# Reading mutations at a nanobody interface

The target is a TRASH transcription regulator C-terminal archaeal domain-containing protein from Planctomycetota, possibly just one domain of it: MPPQAVAQQQTMTHQPAVASSGGVINHKLCPVMGEPLGSMGDPVPVTVGGETLFVCCRGCVKKVKADPAKYFAIARNE

The starting binder is a 119-residue nanobody: QVQLQESGGGLVQAGGSLRLSCAASGITLSINNTAWYRQTPGKQRERIAIILTSGRTRYVDSVKGRFTISRDDAKNTMYLQMNSLIPEDTAVYYCNLMMLTYDDVDEFWGRGTQVTVSS

Modelled complex:
Amino acid sequence: MPPQAVAQQQTMTHQPAVASSGGVINHKLCPVMGEPLGSMGDPVPVTVGGETLFVCCRGCVKKVKADPAKYFAIARNE
Amino acid sequence: QVQLQESGGGLVQAGGSLRLSCAASGITLSINNTAWYRQTPGKQRERIAIILTSGRTRYVDSVKGRFTISRDDAKNTMYLQMNSLIPEDTAVYYCNLMMLTYDDVDEFWGRGTQVTVSS
């Protein structure tokens, strides 16, 4: 579990994908399939080079590992 | 044999509109997640719009409100309606299909169609 977020001084404004603890990208959609995370079972984490994203199903893991630059960019630009 | 073929690209003035088509043969679009990508020279190909089998759509912020992805299941054809075009939309646009298998995702790509937006 991540530590609790510091709630003060954060506004309710829209922000781009917010970096949380180091290396884990905050995103809601599978970068491979575009499916909402959780809609096809528990999201599967994929870590490459110290960064982690999540995919909707196990079939997507190989895609991310084969082309991390592509899928990490999709996750960041959600 | 699976083929995806884009059409509808061309030269258009800023503020104009184009509709791109992606006709599929050998594979059914409506039972697969499909997307439009674009690429400018020297840059990574960017996924700009996706339509899921459920009909749900998603867009990157740079095209949201201006572009609309849609699908005509009877014609096995996906579309990208592009309105309010700006020179930054100039790119080669690609049709993409993602077929989920048990342990992988098989991707299929069209050859691309050039869109050029002049000021």
């Amino acid at each position: 579990m991540p530590p609790q977020a510091v709630a003060q001084q954060q506004t309710m404004t829209h922000q781009p994908a917010v970096a949380s603890s180091g290396g884990v990208i905050n995103h809601k959609l599978c970068p491979v399939m575009g499916e909402p995370l959780g809609s096809m079972g528990d999201p599967v984490p994929v870590t490459v080079g110290g960064e982690t994203l999540f995919v909707c199903c196990r079939g997507c893991v190989k895609k991310v590992k084969a082309d991390p630059a592509k899928y990490f960019a999709i996750a960041r630009n959600e | 044999q699976v083929q995806l073929q884009e059409s509808g690209g061309g030269l258009v003035q800023a503020g104009g509109s184009l509709r791109l088509s992606c006709a599929a043969s050998g594979i059914t679009l409506s039972i697969n997640n499909t997307a439009w990508y674009r690429q400018t020279p020297g840059k990574q190909r960017e996924r700009i719009a996706i339509i899921l089998t459920s009909g749900r759509t998603r867009y990157v912020d740079s095209v949201k409100g201006r572009f609309t992805i849609s699908r005509d299941d009877a014609k096995n054809t996906m579309y990208l309606q592009m309105n309010s075009l700006i020179p930054e939309d100039t790119a080669v646009y690609y049709c993409n299909l993602m077929m989920l298998t048990y342990d992988d995702v098989d991707e299929f790509w069209g050859r691309g169609t050039q869109v050029t937006v002049s000021s």

The site on the target combines loop residues (Leu29 to Pro36, Met40 and Cys57) with a helical surface carrying Lys62, Lys63, Lys70 and Ile74. Numbering is sequential along each chain, not by an antibody scheme. Every structure and binding outcome here is a prediction, with no experiment behind it. Each step mutates the baseline, meaning the best binder so far.

## Step 1

Does changing Met98 to Ile and Leu100 to Lys, both in CDR3, enhance predicted binding?

Yes, it does. Ile98 rests on the target's Met33, as methionine did. Leu100 reached only target Cys57, whereas Lys100 also lies against Met33 and Met40, so its long hydrocarbon stem may cover this nonpolar patch better. Neither mutation is tested alone, and the pair becomes the baseline.

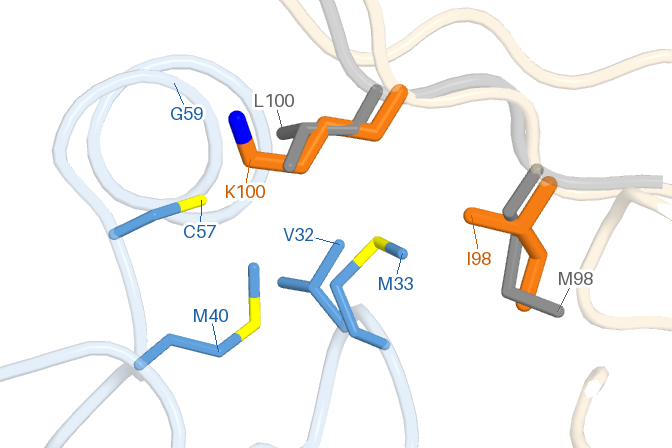
Leu100 to Lys and Met98 to Ile near target Met33, Met40 and Cys57, with old side chains gray, new ones orange and target residues blue. Throughout, dashed lines are the polar contacts of just the one model drawn; the text follows the consensus of the predictions, so the two can differ.

## Step 2

Is Arg58 to Ile, in CDR2, likely to strengthen binding?

No, it probably weakens it. Either side chain touches the target's Leu29, but other contacts slip, including binder Tyr37 against target Lys70. Simply being hydrophobic seems insufficient here. The baseline stays.

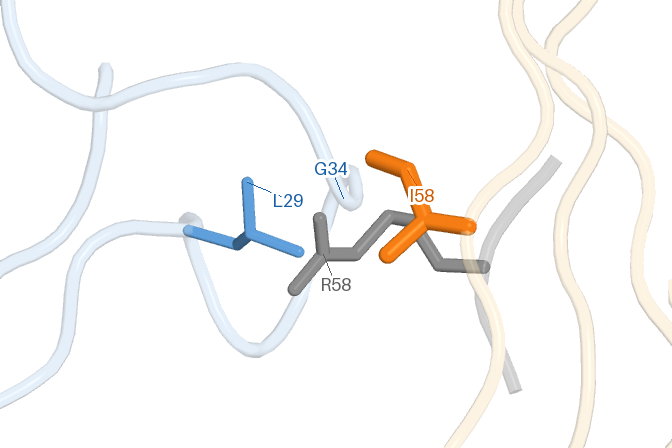
Arg58 to Ile beside target Leu29 and Gly34.

## Step 3

Do Arg58 to Tyr in CDR2 and Asp104 to Asn in CDR3 leave modelled binding better or worse?

Better. Tyr58 keeps the contact with target Leu29, offering it a broad ring. Asp104 only grazed the target's Gly59 and Lys62, while neutral Asn104 hydrogen-bonds to Lys62. Either mutation could be responsible, and both join the baseline.

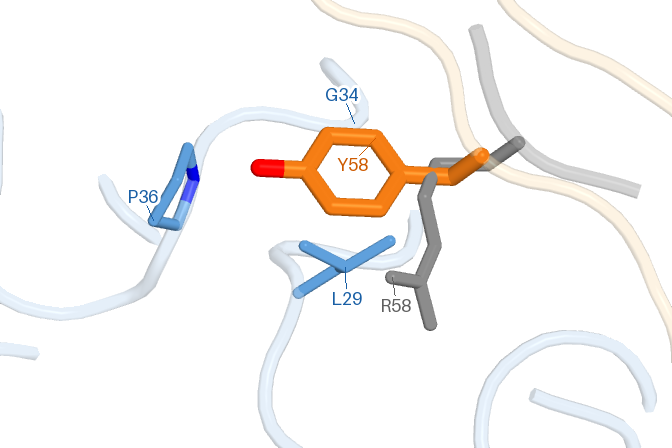
Arg58 to Tyr near target Leu29, Gly34 and Pro36.

## Step 4

What is the predicted effect on binding of Leu52 to Lys in CDR2?

Decline, and a steep one. Lys52 still lies against the target's Gly34 and Glu35 and even adds a hydrogen bond to the Gly34 backbone, though binder Gln44 loses its bond to target Ala69. No salt bridge to Glu35 appears, so the charge may be poorly compensated where leucine fitted comfortably. Leu52 stays.

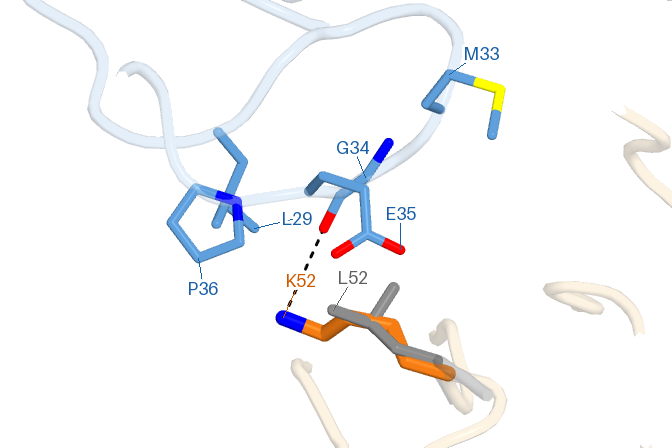
Leu52 to Lys beside target Met33, Gly34 and Glu35.

## Step 5

How is a variant with Asn33 to His in CDR1 and Ile98 to Leu in CDR3 expected to fare?

It fares far worse. Binder Asn33 hydrogen-bonded to the target's Met33 backbone and to Glu35, but histidine merely leans on Met33. Leu98 keeps isoleucine's contact with that methionine. The missing hydrogen bonds are a plausible cause, although the mutations are not separated. Neither is kept.

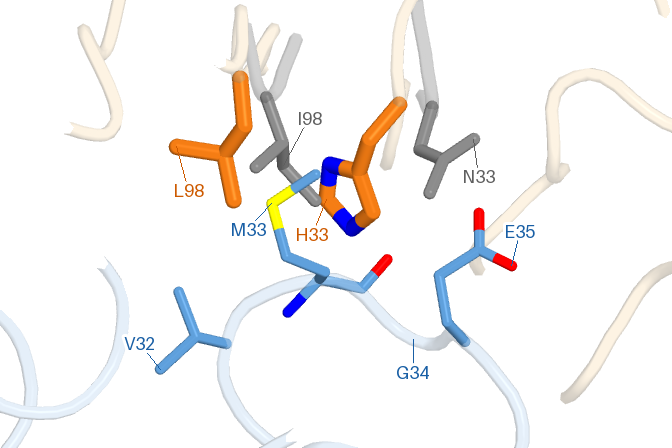
Asn33 to His and Ile98 to Leu near target Val32, Met33 and Glu35.

## Step 6

Do Ile50 to Val and Tyr58 to Phe, both in CDR2, damage the modelled interface?

Yes, binding likely suffers. Phe58 retains target Leu29 and adds Pro36. Ile50 brushed the target's Met33 and Gly34, while the shorter valine brushes only Gly34. Binder Leu52 also loses Gly34, and framework contacts rearrange. This pair alone cannot show which mutation is costly, and the baseline stands.

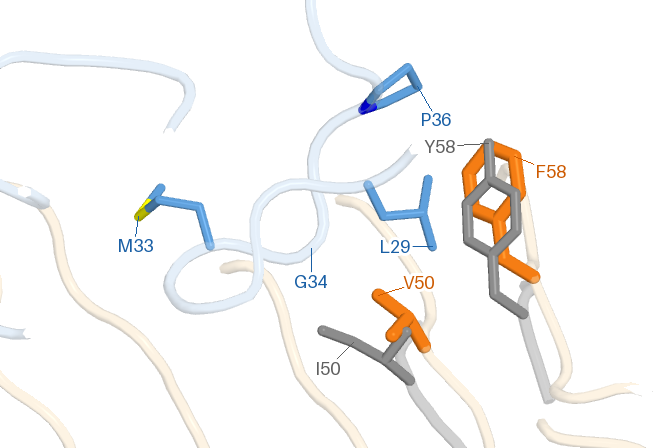
Tyr58 to Phe and Ile50 to Val near target Leu29, Met33, Gly34 and Pro36.

## Step 7

Does changing Ile98 to Met and Lys100 to Arg in CDR3 enhance predicted binding?

No, it reduces it. Met98 still meets target Met33, and Arg100 covers Met33, Met40 and Cys57 just as lysine did. With no contact lost, the contacts do not explain the decline. Ile98 and Lys100 remain.

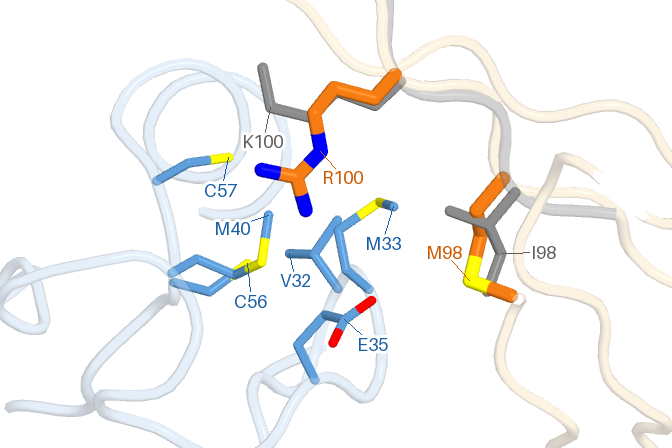
Lys100 to Arg and Ile98 to Met near target Met33, Met40 and Cys57.

## Step 8

Are Leu52 to Asn in CDR2 and Val105 to Ile in CDR3 likely to strengthen binding?

No, they probably weaken it greatly. Asn52 gains a hydrogen bond to target Glu35 but gives up leucine's contact with Gly34. Ile105 adds the target's Gly59 and Cys60 to valine's Val32, Met33 and Lys63, while neighboring Asn104 loses its bond to target Lys62. Step 4 suggests that polarity at binder position 52 is costly, though the extra bulk at 105 may also matter. Both are dropped.

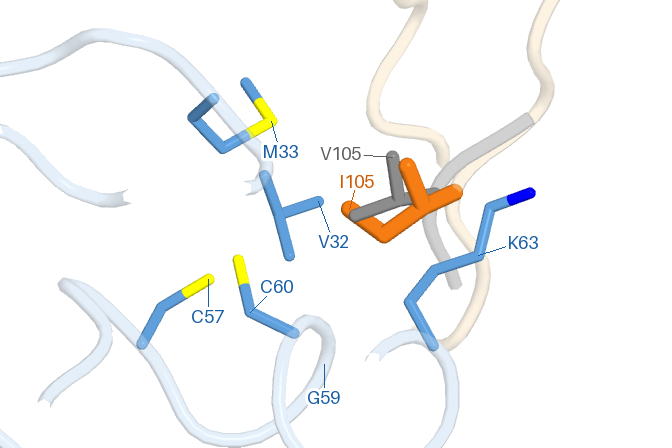
Val105 to Ile among target Val32, Met33, Gly59, Cys60 and Lys63.

## Step 9

Do Asn33 to Trp in CDR1 and Tyr58 to Asp in CDR2 leave predicted binding better or worse?

Far worse. The variant cannot be placed reliably on the target, so its contacts are unknown. Tryptophan is probably too bulky to reproduce asparagine's bonds to target Met33 and Glu35, and aspartate would offer a charge to nonpolar Leu29. The baseline is unchanged.

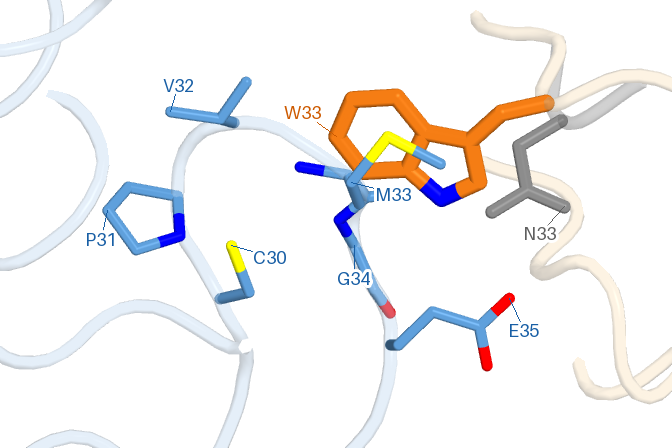
Asn33 to Trp, laid onto the baseline's pose, near target Met33, Gly34 and Glu35.

## Step 10

What verdict describes the computed effect on binding of Met99 to Glu and Glu107 to Asp in CDR3?

Decline. Binder position 99 has no stable contact either way. Asp107 preserves the salt bridges to target Lys63 and Lys70 and the hydrogen bond to Tyr71, but no longer packs against Lys63. Binder Asn104 also loses its bond to target Lys62. The shorter acid may fit less well, or Glu99 may disturb the loop. Neither is carried forward.

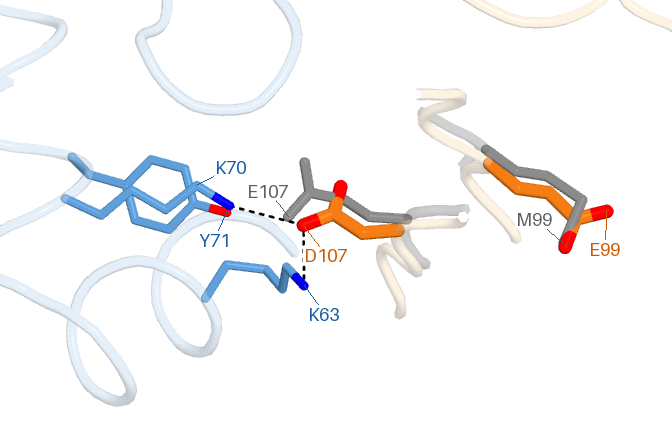
Glu107 to Asp and Met99 to Glu, with target Lys63, Lys70 and Tyr71.

## Step 11

How is a variant with Ile50 to Phe in CDR2 and Glu107 to Thr in CDR3 expected to fare?

It fares much worse, and no dependable pose emerges. Threonine lacks the charge and reach that paired Glu107 with the target's Lys63 and Lys70. Phenylalanine might also crowd target Met33 and Gly34, which isoleucine only skimmed. Both are set aside.

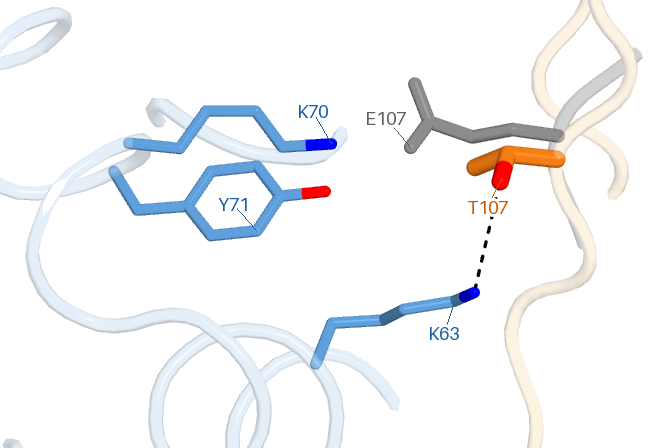
Glu107 to Thr near target Lys63, Lys70 and Tyr71.

## Step 12

Do Asp103 to Gly and Val105 to Ser in CDR3 damage the modelled interface?

Yes, binding likely suffers badly, and the pose becomes uncertain. Val105 nestled against target Val32, Met33 and Lys63, a surface that small, polar serine would probably cover poorly. Asp103 had only glancing contact with target Gly59 and Lys62, but glycine could loosen the loop. The baseline holds.

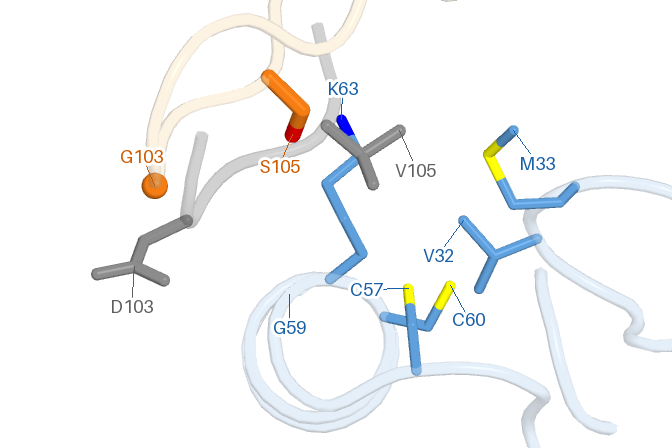
Val105 to Ser and Asp103 to Gly, laid onto the baseline's pose, near target Val32, Met33 and Lys63.

## Step 13

Does changing Lys100 to Pro and Val105 to Ser in CDR3 enhance predicted binding?

No, it reduces it sharply, again without a trustworthy pose. Proline constrains the backbone and is unlikely to match lysine's reach across target Met33, Met40 and Cys57. Ser105 recurs from step 12, making the loss of valine's nonpolar packing a suspect, though it is never tested alone. Neither mutation stays.

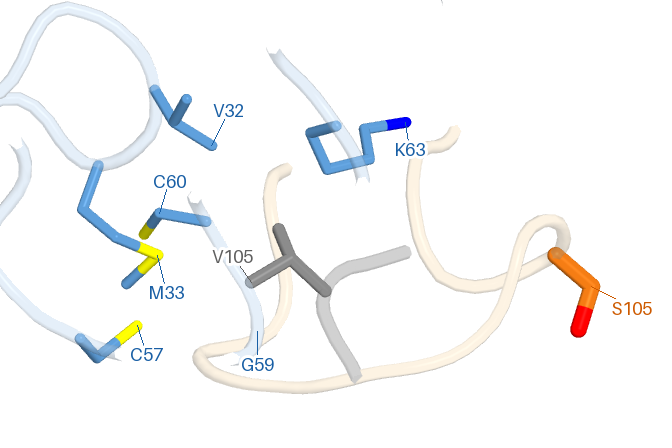
Val105 to Ser, laid onto the baseline's pose, near target Val32, Met33 and Lys63.

## Step 14

Is Asn33 to Glu, in CDR1, likely to strengthen binding?

No, it probably weakens it severely, leaving no credible pose. Asparagine's amide can donate hydrogen bonds to the target's Met33 backbone and Glu35. Glutamate normally cannot, and would bring a negative charge toward Glu35. Together with the histidine and tryptophan variants, this suggests a need for a small, neutral donor. Asn33 remains.

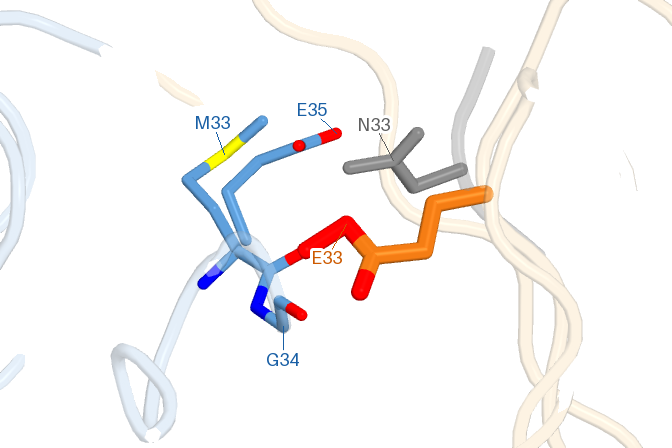
Asn33 to Glu near target Met33, Gly34 and Glu35.

## Step 15

Does Ile50 to Val alone, in CDR2, leave modelled binding better or worse?

Worse. As in step 6, valine loses the light touch on target Met33. Binder Leu52 lets go of target Gly34 and Tyr37 of Lys70, while binder Arg47 gains contacts with Cys30 and Pro31. Ile50 may therefore help seat its neighbors, and it stays. Since valine is costly alone, step 6 cannot be blamed on Phe58.

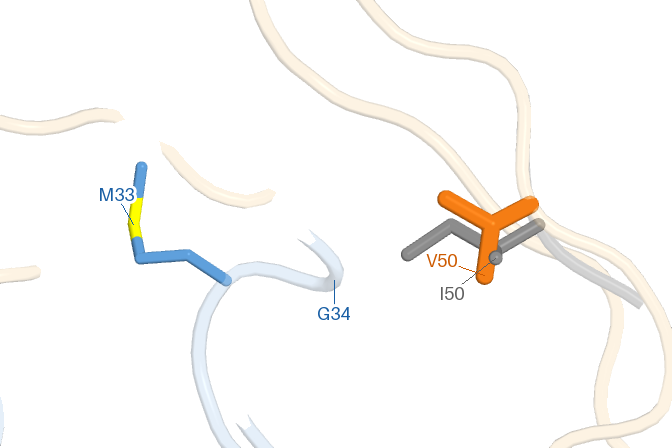
Ile50 to Val beside target Met33 and Gly34.

## Step 16

What is the predicted effect on binding of Thr57 to Ala in CDR2?

Improvement. Neither threonine nor alanine makes a lasting contact with the target, so the contacts offer no explanation. An indirect effect on the shape of CDR2 is possible. Ala57 enters the baseline.

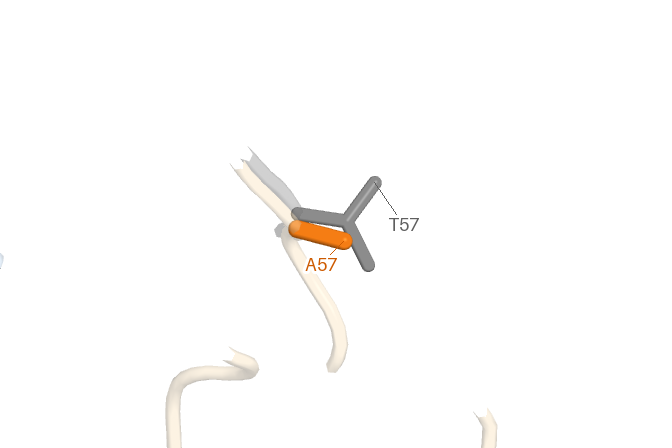
Thr57 to Ala, with no target residue close enough to be drawn.

## Step 17

How is a variant with Ser54 to Gly in CDR2 and Asn104 to Asp in CDR3 expected to fare?

It fares worse. Binder position 54 has no consistent contact before or after. Asp104 only grazes target Lys62, giving up asparagine's hydrogen bond despite its complementary charge. That agrees with step 3, although Gly54 may contribute too. The baseline is retained.

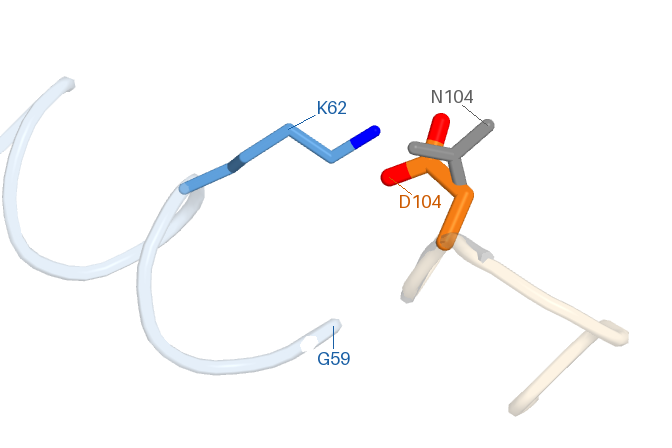
Asn104 to Asp near target Gly59 and Lys62.

## What this target wants from a binder

The best design comes from step 16 and carries Thr57 to Ala, Arg58 to Tyr, Met98 to Ile, Leu100 to Lys and Asp104 to Asn. Its modelled interface is confident, and it is predicted to bind far better than the starting nanobody.

Its sequence is: QVQLQESGGGLVQAGGSLRLSCAASGITLSINNTAWYRQTPGKQRERIAIILTSGRAYYVDSVKGRFTISRDDAKNTMYLQMNSLIPEDTAVYYCNLIMKTYDNVDEFWGRGTQVTVSS

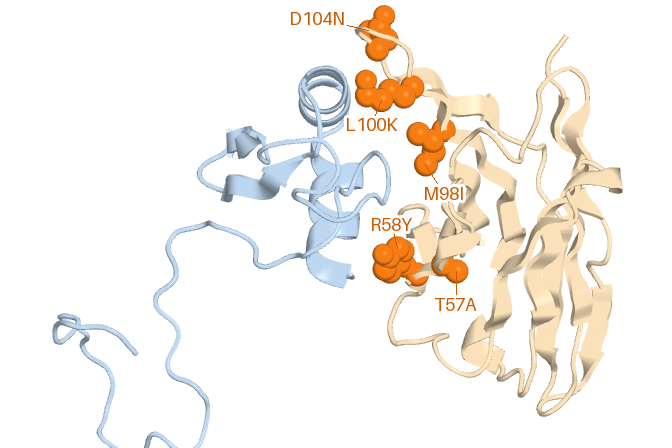
The final complex, with the target pale blue, the binder pale orange and side chains that differ from the start as orange spheres.

Around the target's Met33, the predictions favor nonpolar packing from binder Ile98, Val105 and the stem of Lys100, anchored by the small amide of Asn33. In CDR2 they favor Leu52 against target Gly34 and Glu35, Ile50 in support, Tyr58 on target Leu29 and, for unclear reasons, Ala57.

On the helical surface, they favor a long acid, Glu107, between target Lys63 and Lys70, and neutral Asn104 at target Lys62. The unmutated framework residues Tyr37, Gln44 and Arg47 add contacts along the target's helix and loop. Preferences drawn from paired mutations remain tentative.

The predictions argue against bulky or acidic residues at binder position 33, polar ones at 52 or 105, and shortening the side chain at 50 or 107. An added hydrogen bond or a nearby opposite charge does not by itself make a mutation favorable.